Antibody substitutions against a Vibrio DUF2726 domain-containing protein

The target, a Vibrio DUF2726 domain-containing protein: MPEHKASSHLATPNEQRFYLALKEATPSCYEIHCQVSLMALVQPVDWKNNSRTWAKRMDFVITDHQTKIVVVIELDDSTHNWKKRIKRDKYVNEVLSKHHRLVRFKSQRVYNPAEIREELGFAEELVEHPV

The starting antibody Fv, numbered sequentially along each chain: VH: EVQLQESGPSLVKPSQTLSLTCSVTGDSDSDASRSWIRKFPGNKLEYMGYIVPNGRASYHPSLKSRISITRDTSKNQHYLQLSSVTTEDTATYYCANIFLDYWGEGTLVTVSA VL: DIVLTQSPATLSVTPGDSVSLSCRASQSVIYYLHWYQQKSHESPRLLIKYIELLESGIPSRFSGSGSGTDFTLSINSVETEDFGMYFCQQDFRSLATFGGGTKLEIK

Modelled complex:
Amino acid sequence: MPEHKASSHLATPNEQRFYLALKEATPSCYEIHCQVSLMALVQPVDWKNNSRTWAKRMDFVITDHQTKIVVVIELDDSTHNWKKRIKRDKYVNEVLSKHHRLVRFKSQRVYNPAEIREELGFAEELVEHPV
Amino acid sequence: EVQLQESGPSLVKPSQTLSLTCSVTGDSDSDASRSWIRKFPGNKLEYMGYIVPNGRASYHPSLKSRISITRDTSKNQHYLQLSSVTTEDTATYYCANIFLDYWGEGTLVTVSA
Amino acid sequence: DIVLTQSPATLSVTPGDSVSLSCRASQSVIYYLHWYQQKSHESPRLLIKYIELLESGIPSRFSGSGSGTDFTLSINSVETEDFGMYFCQQDFRSLATFGGGTKLEIK
């Protein structure tokens, strides 16, 4: 049997900080999912030559309580190697944006829930009161 | 050979609702995301919003209270409604796909009393 | 939210000149910066995606460079067909924004 290691956390420390702010920004009528497979969100019509995107995971996906996809979230940063990333990521970004709402946030040390709420369009959501 | 075409009235009175239709032909992907953009006099472009296949839309913050983008995937059409228009809404309105690589011809909408 | 500032507003040149058009973002857009051309009575045309990736059918005299917040569209040896408006556009946020444009005109 090949050797394996257990992960202690689903998300990186940066993603954990964002996740906590995202929880605060997100109304209770939605669900937050981490590390969602790209193939769970889009499937190619023609399966050939798609192996380089099969392992891609999206940082966060928000759904309603019936798992209907509301928005896909990427946590991006500036890197020295952005030229190497552009061609690899172009396909993923364009396939996602064609079919889903995709919102990006810059990686930061501190995240503001109010800014996340505004960017996602949740600041103006009506509060429902089941009476 | 994707082709997009805007249709609707070219003149709208202040306080009325502007309604436009975008029809897409030559695109086998009828469930792709679609968008609306406008160009003001003076060559300023504004991305108004887009709609994804599941019917959810995202809007420019300044327009959120008065914009609606909807779609009919079976007709390969998407629609723009902008309520409470003023003369500042006079612009050429374009529909496009989400990548903004294919644009309609644009339609000039004048808001005038 | 993300403001793109283009300069100069107007650039008057003679065919054969080489030019550079500036676009500056109010905050980093990483590499999500694109360039469009719009000639009179035409719809915008995508020239360059992701800072430097030239779209199919666009002449090689067009090039893009920059990173983060500062970006440049360069045209090496302007031709008469190149006159018109040029816009930068970001889609780092889910809602795109455009720069104010640079008008390239014949001197």
């Amino acid at each position: 049997m090949p050797e394996h290691k257990a992960s202690s956390h689903l998300a990186t420390p940066n993603e954990q900080r964002f996740y906590l702010a995202l929880k605060e920004a997100t109304p209770s009528c939605y669900e937050i999912h981490c590390q969602v497979s790209l193939m769970a969100l889009v499937q190619p019509v023609d399966w050939k030559n798609n192996s380089r995107t099969w392992a891609k995971r999206m940082d966060f996906v928000i759904t309603d309580h019936q798992t209907k996809i509301v928005v896909v979230i990427e946590l991006d940063d500036s890197t020295h190697n952005w030229k190497k990333r552009i061609k690899r990521d172009k396909y993923v970004n364009e396939v996602l944006s064609k079919h889903h709402r995709l919102v990006r946030f810059k990686s930061q040390r501190v995240y503001n829930p109010a800014e996340i709420r505004e960017e996602l369009g949740f600041a103006e959501e009506l509060v429902e009161h089941p009476v | 050979e994707v082709q997009l075409q805007e249709s609707g009235p070219s003149l709208v009175k202040p306080s009325q609702t502007l309604s436009l239709t975008c029809s897409v032909t030559g695109d086998s992907d009828s469930d792709a995301s679609r968008s609306w953009i406008r160009k003001f006099p003076g060559n300023k472009l504004e991305y108004m919003g887009y709609i994804v296949p599941n019917g959810r839309a995202s809007y420019h913050p300044s327009l959120k209270s008065r914009i609606s983008i909807t779609r009919d995937t079976s007709k390969n059409q998407h629609y723009l409604q902008l309520s409470s228009v003023t003369t500042e809404d006079t612009a050429t309105y374009y529909c496009a796909n989400i990548f903004l690589d294919y644009w309609g011809e644009g339609t000039l909408v004048t808001v005038s009393a | 939210d993300i403001v793109l500032t283009q300069s100069p507003a107007t650039l008057s040149v003679t065919p054969g000149d080489s030019v550079s058009l500036s676009c500056r973002a109010s905050q980093s857009v990483i590499y999500y910066l694109h360039w469009y051309q719009q000639k009179s009575h035409e719809s915008p045309r995508l020239l360059i995606k992701y800072i430097e990736l030239l779209e199919s059918g666009i002449p090689s005299r067009f090039s893009g460079s920059g990173s983060g917040t500062d970006f440049t569209l360069s045209i090496n040896s302007v031709e008469t067909e190149d006159f018109g408006m040029y816009f930068c556009q970001q889609d780092f946020r889910s809602l795109a924004t455009f720069g104010g444009g640079t008008k390239l005109e014949i001197k």

Every structure and outcome here is a computer prediction, with nothing measured in a laboratory.

Trial 1. Q: Heavy-chain D29 and S58 bond to target K98 and R101, light-chain Y31 to target D89, and light-chain Y32 to target N93 and R104. What follows from heavy-chain D29E + S58N with light-chain Y31H + Y32F? A: Predicted binding is greatly reduced, and the start remains the template, our running best. The variant cannot be placed reliably. Losing the tyrosine hydroxyls may matter, but no substitution is isolated.

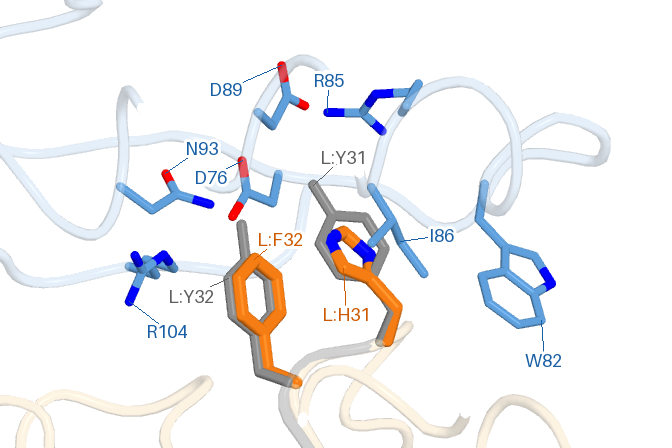
Light-chain Y31H + Y32F overlaid on the template's pose near target D89, N93 and R104, with old side chains gray, new ones orange and target residues blue. Each close-up shows one of several predicted models, with close polar atoms joined by dashes; a bond that most other predictions lack is treated as absent in the text.

Trial 2. Q: Heavy-chain I98 rests against target S97, while light-chain S94 grazes target V103 and E119. What about heavy-chain I98A with light-chain S94Y? A: The variant comes out far behind in the prediction. Its position is uncertain, so lost packing and tyrosine crowding are only guesses.

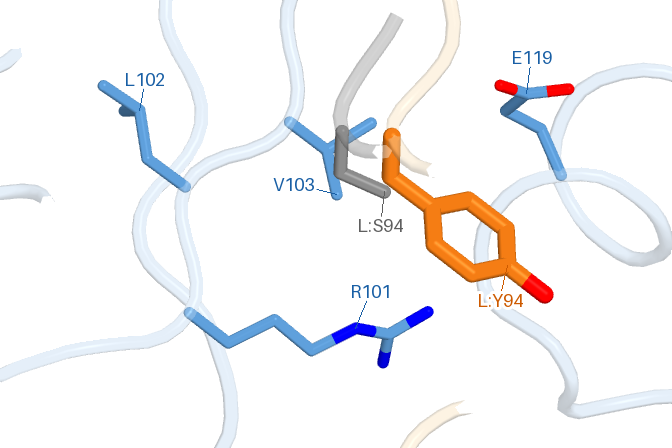
Light-chain S94Y near target V103 and E119.

Trial 3. Q: Heavy-chain V52, in CDR-H2, lies against target H100 and R101. What does V52A do alone? A: The modelled interaction gets much weaker, with no dependable arrangement. Alanine is probably too short to fill the space against this target loop.

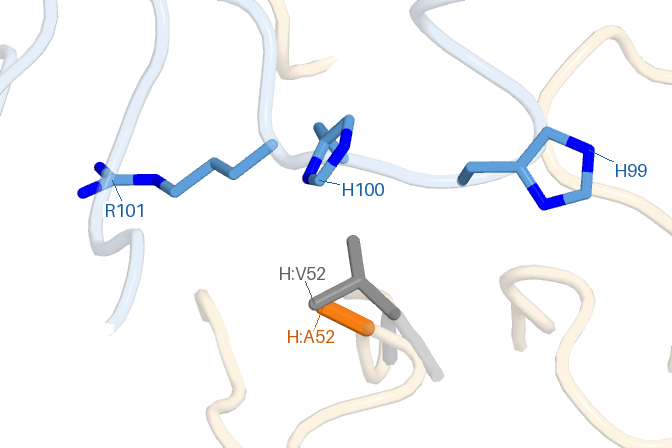
Heavy-chain V52A overlaid on the template's pose beside target H100 and R101.

Trial 4. Q: Heavy-chain S33 hydrogen-bonds to the backbone of target S97 and K98, and heavy-chain P53 touches target H99. How does S33H + P53Q fare? A: It is expected to be a much weaker binder, and its placement is unclear. Histidine may not fit where serine approaches the backbone so closely, though either substitution could be responsible.

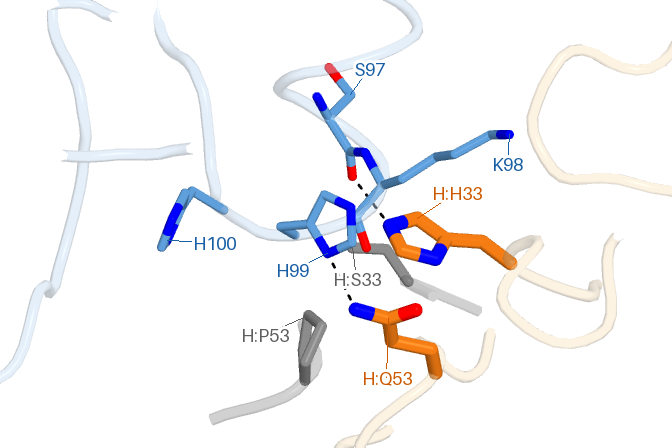
Heavy-chain S33H + P53Q near target S97, K98 and H99.

Trial 5. Q: Heavy-chain V52 and P53 cover target H99 through R101. What happens with V52L + P53E? A: Predicted binding is essentially unchanged, so the template stays. Both new residues reach target K98, with E53 making a backbone hydrogen bond, but heavy-chain D29 loses its salt bridge there. Gains and losses may cancel.

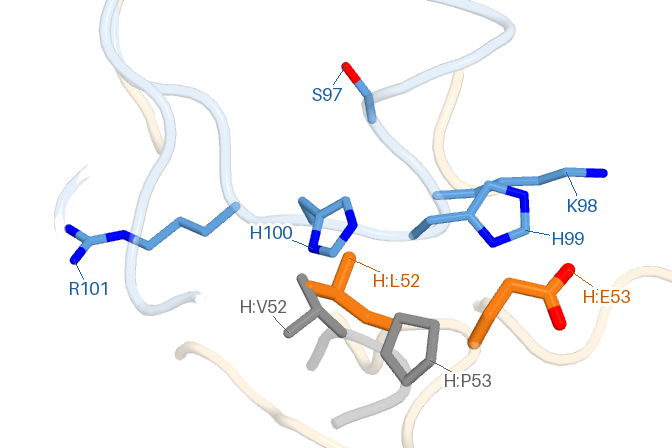
Heavy-chain V52L + P53E along target S97 through R101.

Trial 6. Q: Heavy-chain N54 touches target K68 and hydrogen-bonds to the backbone of target I69. What does the longer amide of N54Q bring? A: The prediction is about level, and N54 stays. Glutamine only brushes the target, while heavy-chain D31 gains a backbone hydrogen bond to target H99, perhaps compensating.

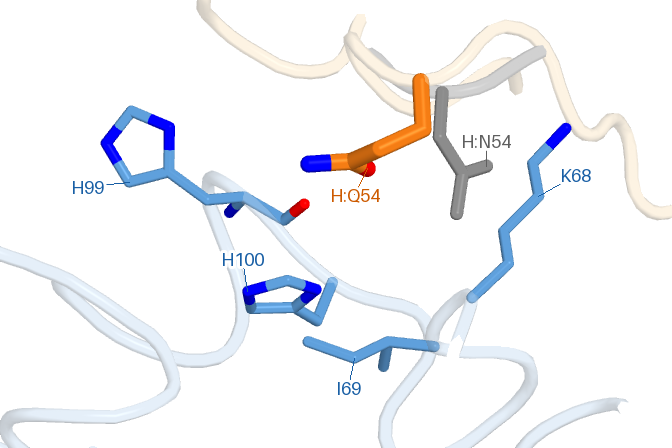
Heavy-chain N54Q near target K68, I69, H99 and H100.

Trial 7. Q: Heavy-chain R56 leans on target V70. What is the effect of R56F? A: It is expected to enhance affinity and becomes the template. The ring settles against target R101, which loses its contacts with heavy-chain Y50 and S58. An aromatic face plausibly suits that arginine better than a nearby positive charge does.

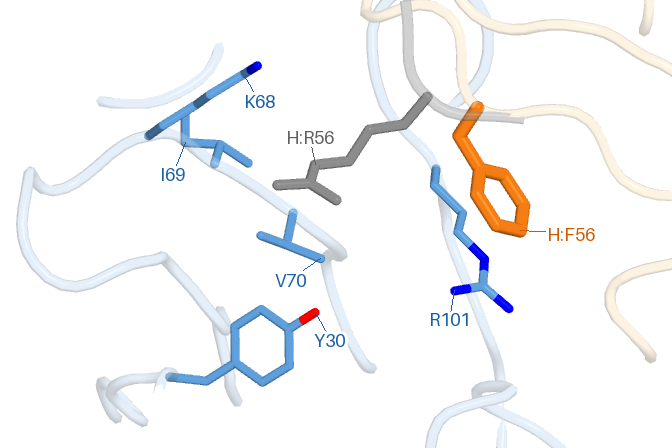
Heavy-chain R56F near target V70 and R101.

Trial 8. Q: Heavy-chain I98 and F99 border target S97 and K98. Light-chain Y32 bonds to target D76 and R104, and light-chain F92 covers target R104 through K106. What of heavy-chain I98Y + F99Y with light-chain Y32T + F92Q? A: Predicted binding drops steeply, leaving no trustworthy model of the complex. Removing the rings around target R104 is one possible cause, and enlarging CDR-H3 another.

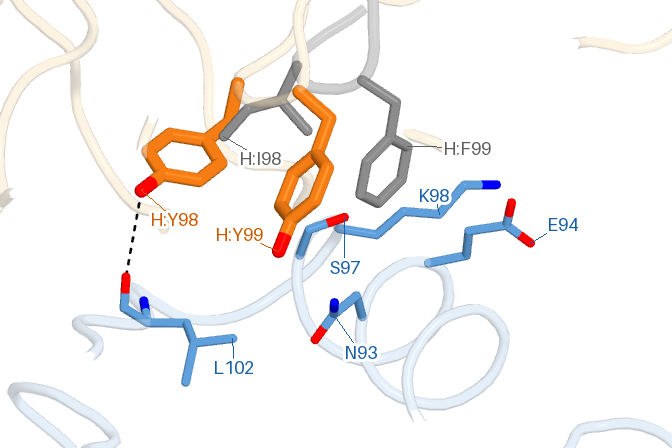
Heavy-chain I98Y + F99Y near target E94, S97 and K98.

Trial 9. Q: Heavy-chain D31 skims target K98 and H99, and heavy-chain F99 touches target E94, S97 and K98. Light-chain E52 meets target W82, and light-chain S94 bonds to target E119. What follows from heavy-chain D31N + F99H with light-chain E52I + S94Q? A: The modelled interaction gets stronger, and all four enter the template. The histidine hydrogen-bonds to target S97 and the backbone of target E94, while the isoleucine offers target W82 a nonpolar partner. Either could help. The asparagine stays peripheral, and the glutamine's backbone bonds to target E119.

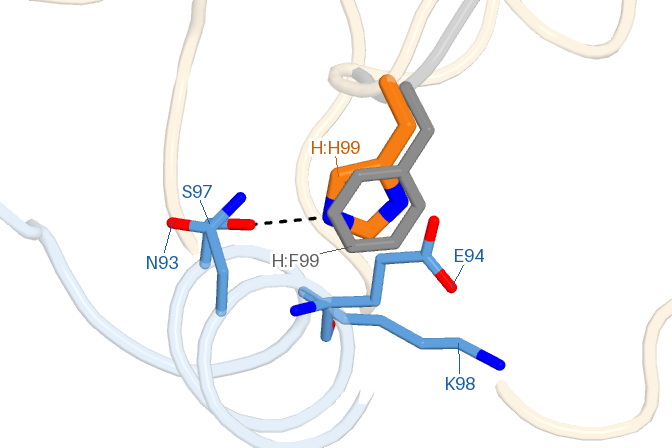
Heavy-chain F99H near target E94, S97 and K98.

Trial 10. Q: Light-chain I52 touches target W82, and light-chain R93 forms a salt bridge with target E119. How does I52S + R93W compare? A: It is expected to reduce affinity sharply. Serine loses hold of target W82, and tryptophan lies against target K106. Lost nonpolar contact or added bulk might explain it.

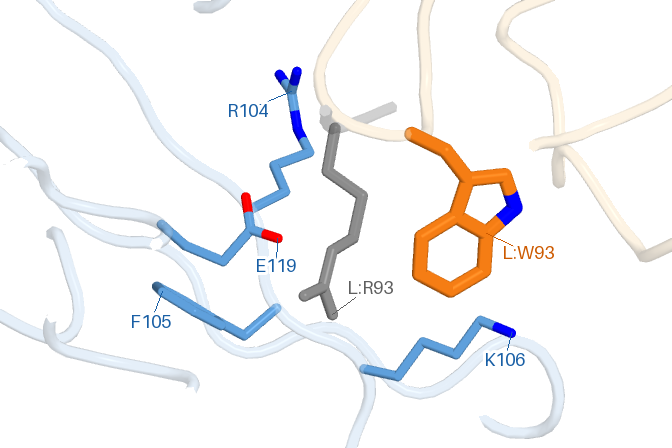
Light-chain R93W near target K106 and E119.

Trial 11. Q: Light-chain D91 has no lasting target contact, while light-chain R93 still pairs with target E119. What about D91S + R93S? A: This pair comes out ahead in the prediction and joins the template. Neither serine holds the target, but light-chain Q27 and S28 gain hydrogen bonds to target K106, perhaps because the loops resettle. The salt bridge appears dispensable, so its loss alone is unlikely to explain trial 10.

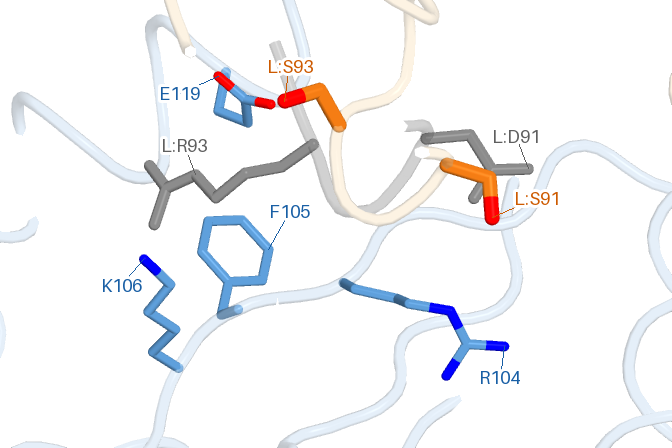
Light-chain D91S + R93S near target R104, K106 and E119.

Trial 12. Q: Heavy-chain I98 touches target S97, and heavy-chain H99 bonds to target E94 and S97. What does I98R + H99S do? A: The variant is expected to be a stronger binder and becomes the template. Arginine keeps the contact with target S97, while serine merely grazes target E94. Light-chain E55 gains a salt bridge to target K90 as light-chain K49 loses one to target E94. These exchanges do not clearly explain the gain.

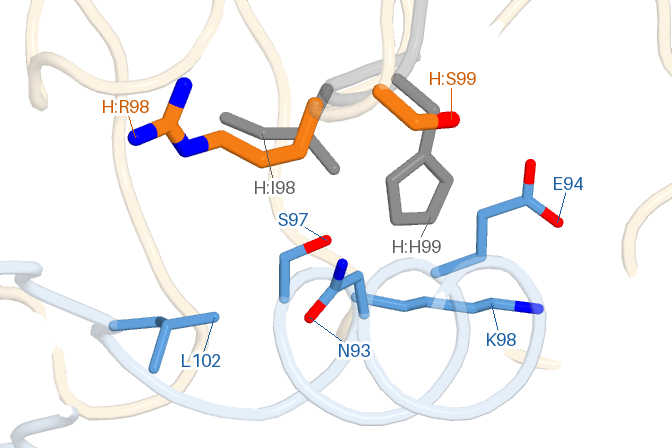
Heavy-chain I98R + H99S near target E94 and S97.

Trial 13. Q: Heavy-chain S99 sits lightly against target E94, and light-chain E55 pairs with target K90. What comes of heavy-chain S99K with light-chain E55Y? A: Predicted binding is much reduced, and no reliable complex emerges. Removing the acid while adding a lysine may be unfavorable beside this lysine-rich helix.

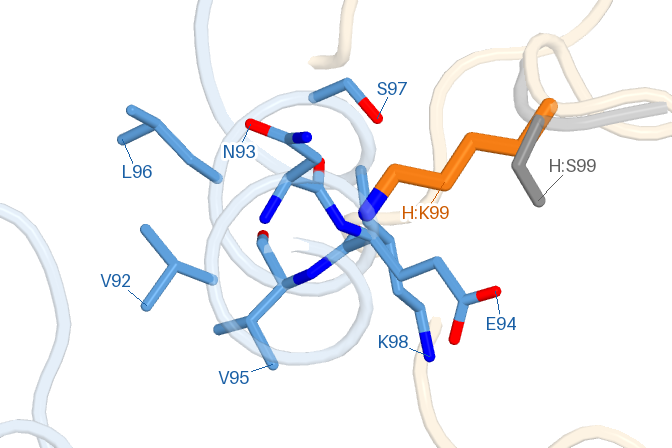
Heavy-chain S99K overlaid on the template's pose near target E94, S97 and K98.

Trial 14. Q: Heavy-chain Y50 brushes target R101, and heavy-chain R98 touches target S97. Light-chain Y32 bonds to target D76 and R104, and light-chain L53 lies along target I86, K87 and K90. What about heavy-chain Y50D + R98P with light-chain Y32F + L53M? A: The modelled interaction gets far weaker, and the template stays. Methionine keeps leucine's contacts, but aspartate makes no steady contact, proline scarcely reaches target S97, and phenylalanine loses tyrosine's hydrogen bonds. Those lost bonds are a plausible, unproven cause.

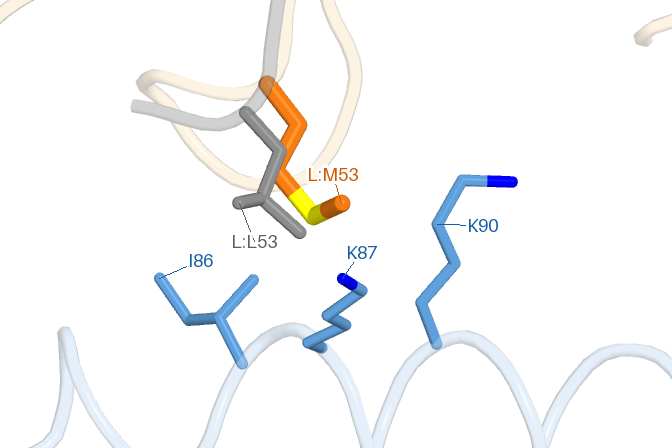
Light-chain L53M beside target I86, K87 and K90.

The best design is the template from trial 12, predicted to bind far better than the start. It carries heavy-chain D31N + R56F + I98R + F99S and light-chain E52I + D91S + R93S + S94Q.

Its sequence: VH: EVQLQESGPSLVKPSQTLSLTCSVTGDSDSNASRSWIRKFPGNKLEYMGYIVPNGFASYHPSLKSRISITRDTSKNQHYLQLSSVTTEDTATYYCANRSLDYWGEGTLVTVSA VL: DIVLTQSPATLSVTPGDSVSLSCRASQSVIYYLHWYQQKSHESPRLLIKYIILLESGIPSRFSGSGSGTDFTLSINSVETEDFGMYFCQQSFSQLATFGGGTKLEIK

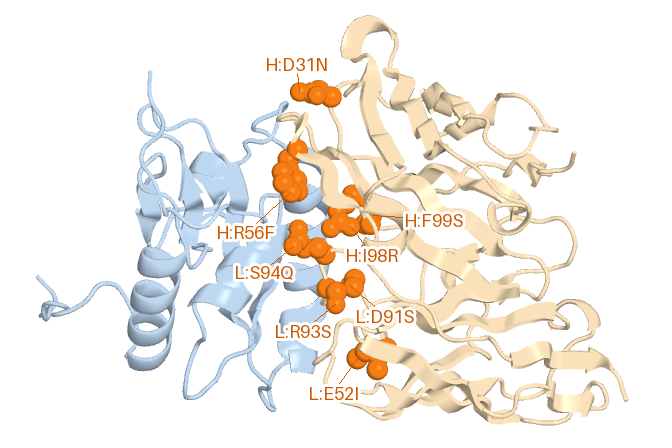
The final complex, with the target pale blue, the binder pale orange and side chains that differ from the start as orange spheres.

What does this target want? On the heavy chain, the predictions favor an aromatic ring at 56 against target R101, and more bulk than alanine at 52. Those preferences rest on single substitutions. Less certainly, they favor small S33 against the backbone of target S97 and K98, with acidic D27 and D29 nearby.

On the light chain, the favored design offers nonpolar I52 and L53 to the target helix bearing W82 and I86, and acidic E55 to target K90. Its aromatic Y31, Y32 and F92 meet target W82 and R104 through K106, with the tyrosines also hydrogen-bonding to the target. Small serines suffice at 91 and 93.

The predictions argue against shrinking heavy-chain V52 to alanine and caution against replacing light-chain Y32. Every variant lacking that tyrosine falls far behind in the prediction, although each also carries other substitutions.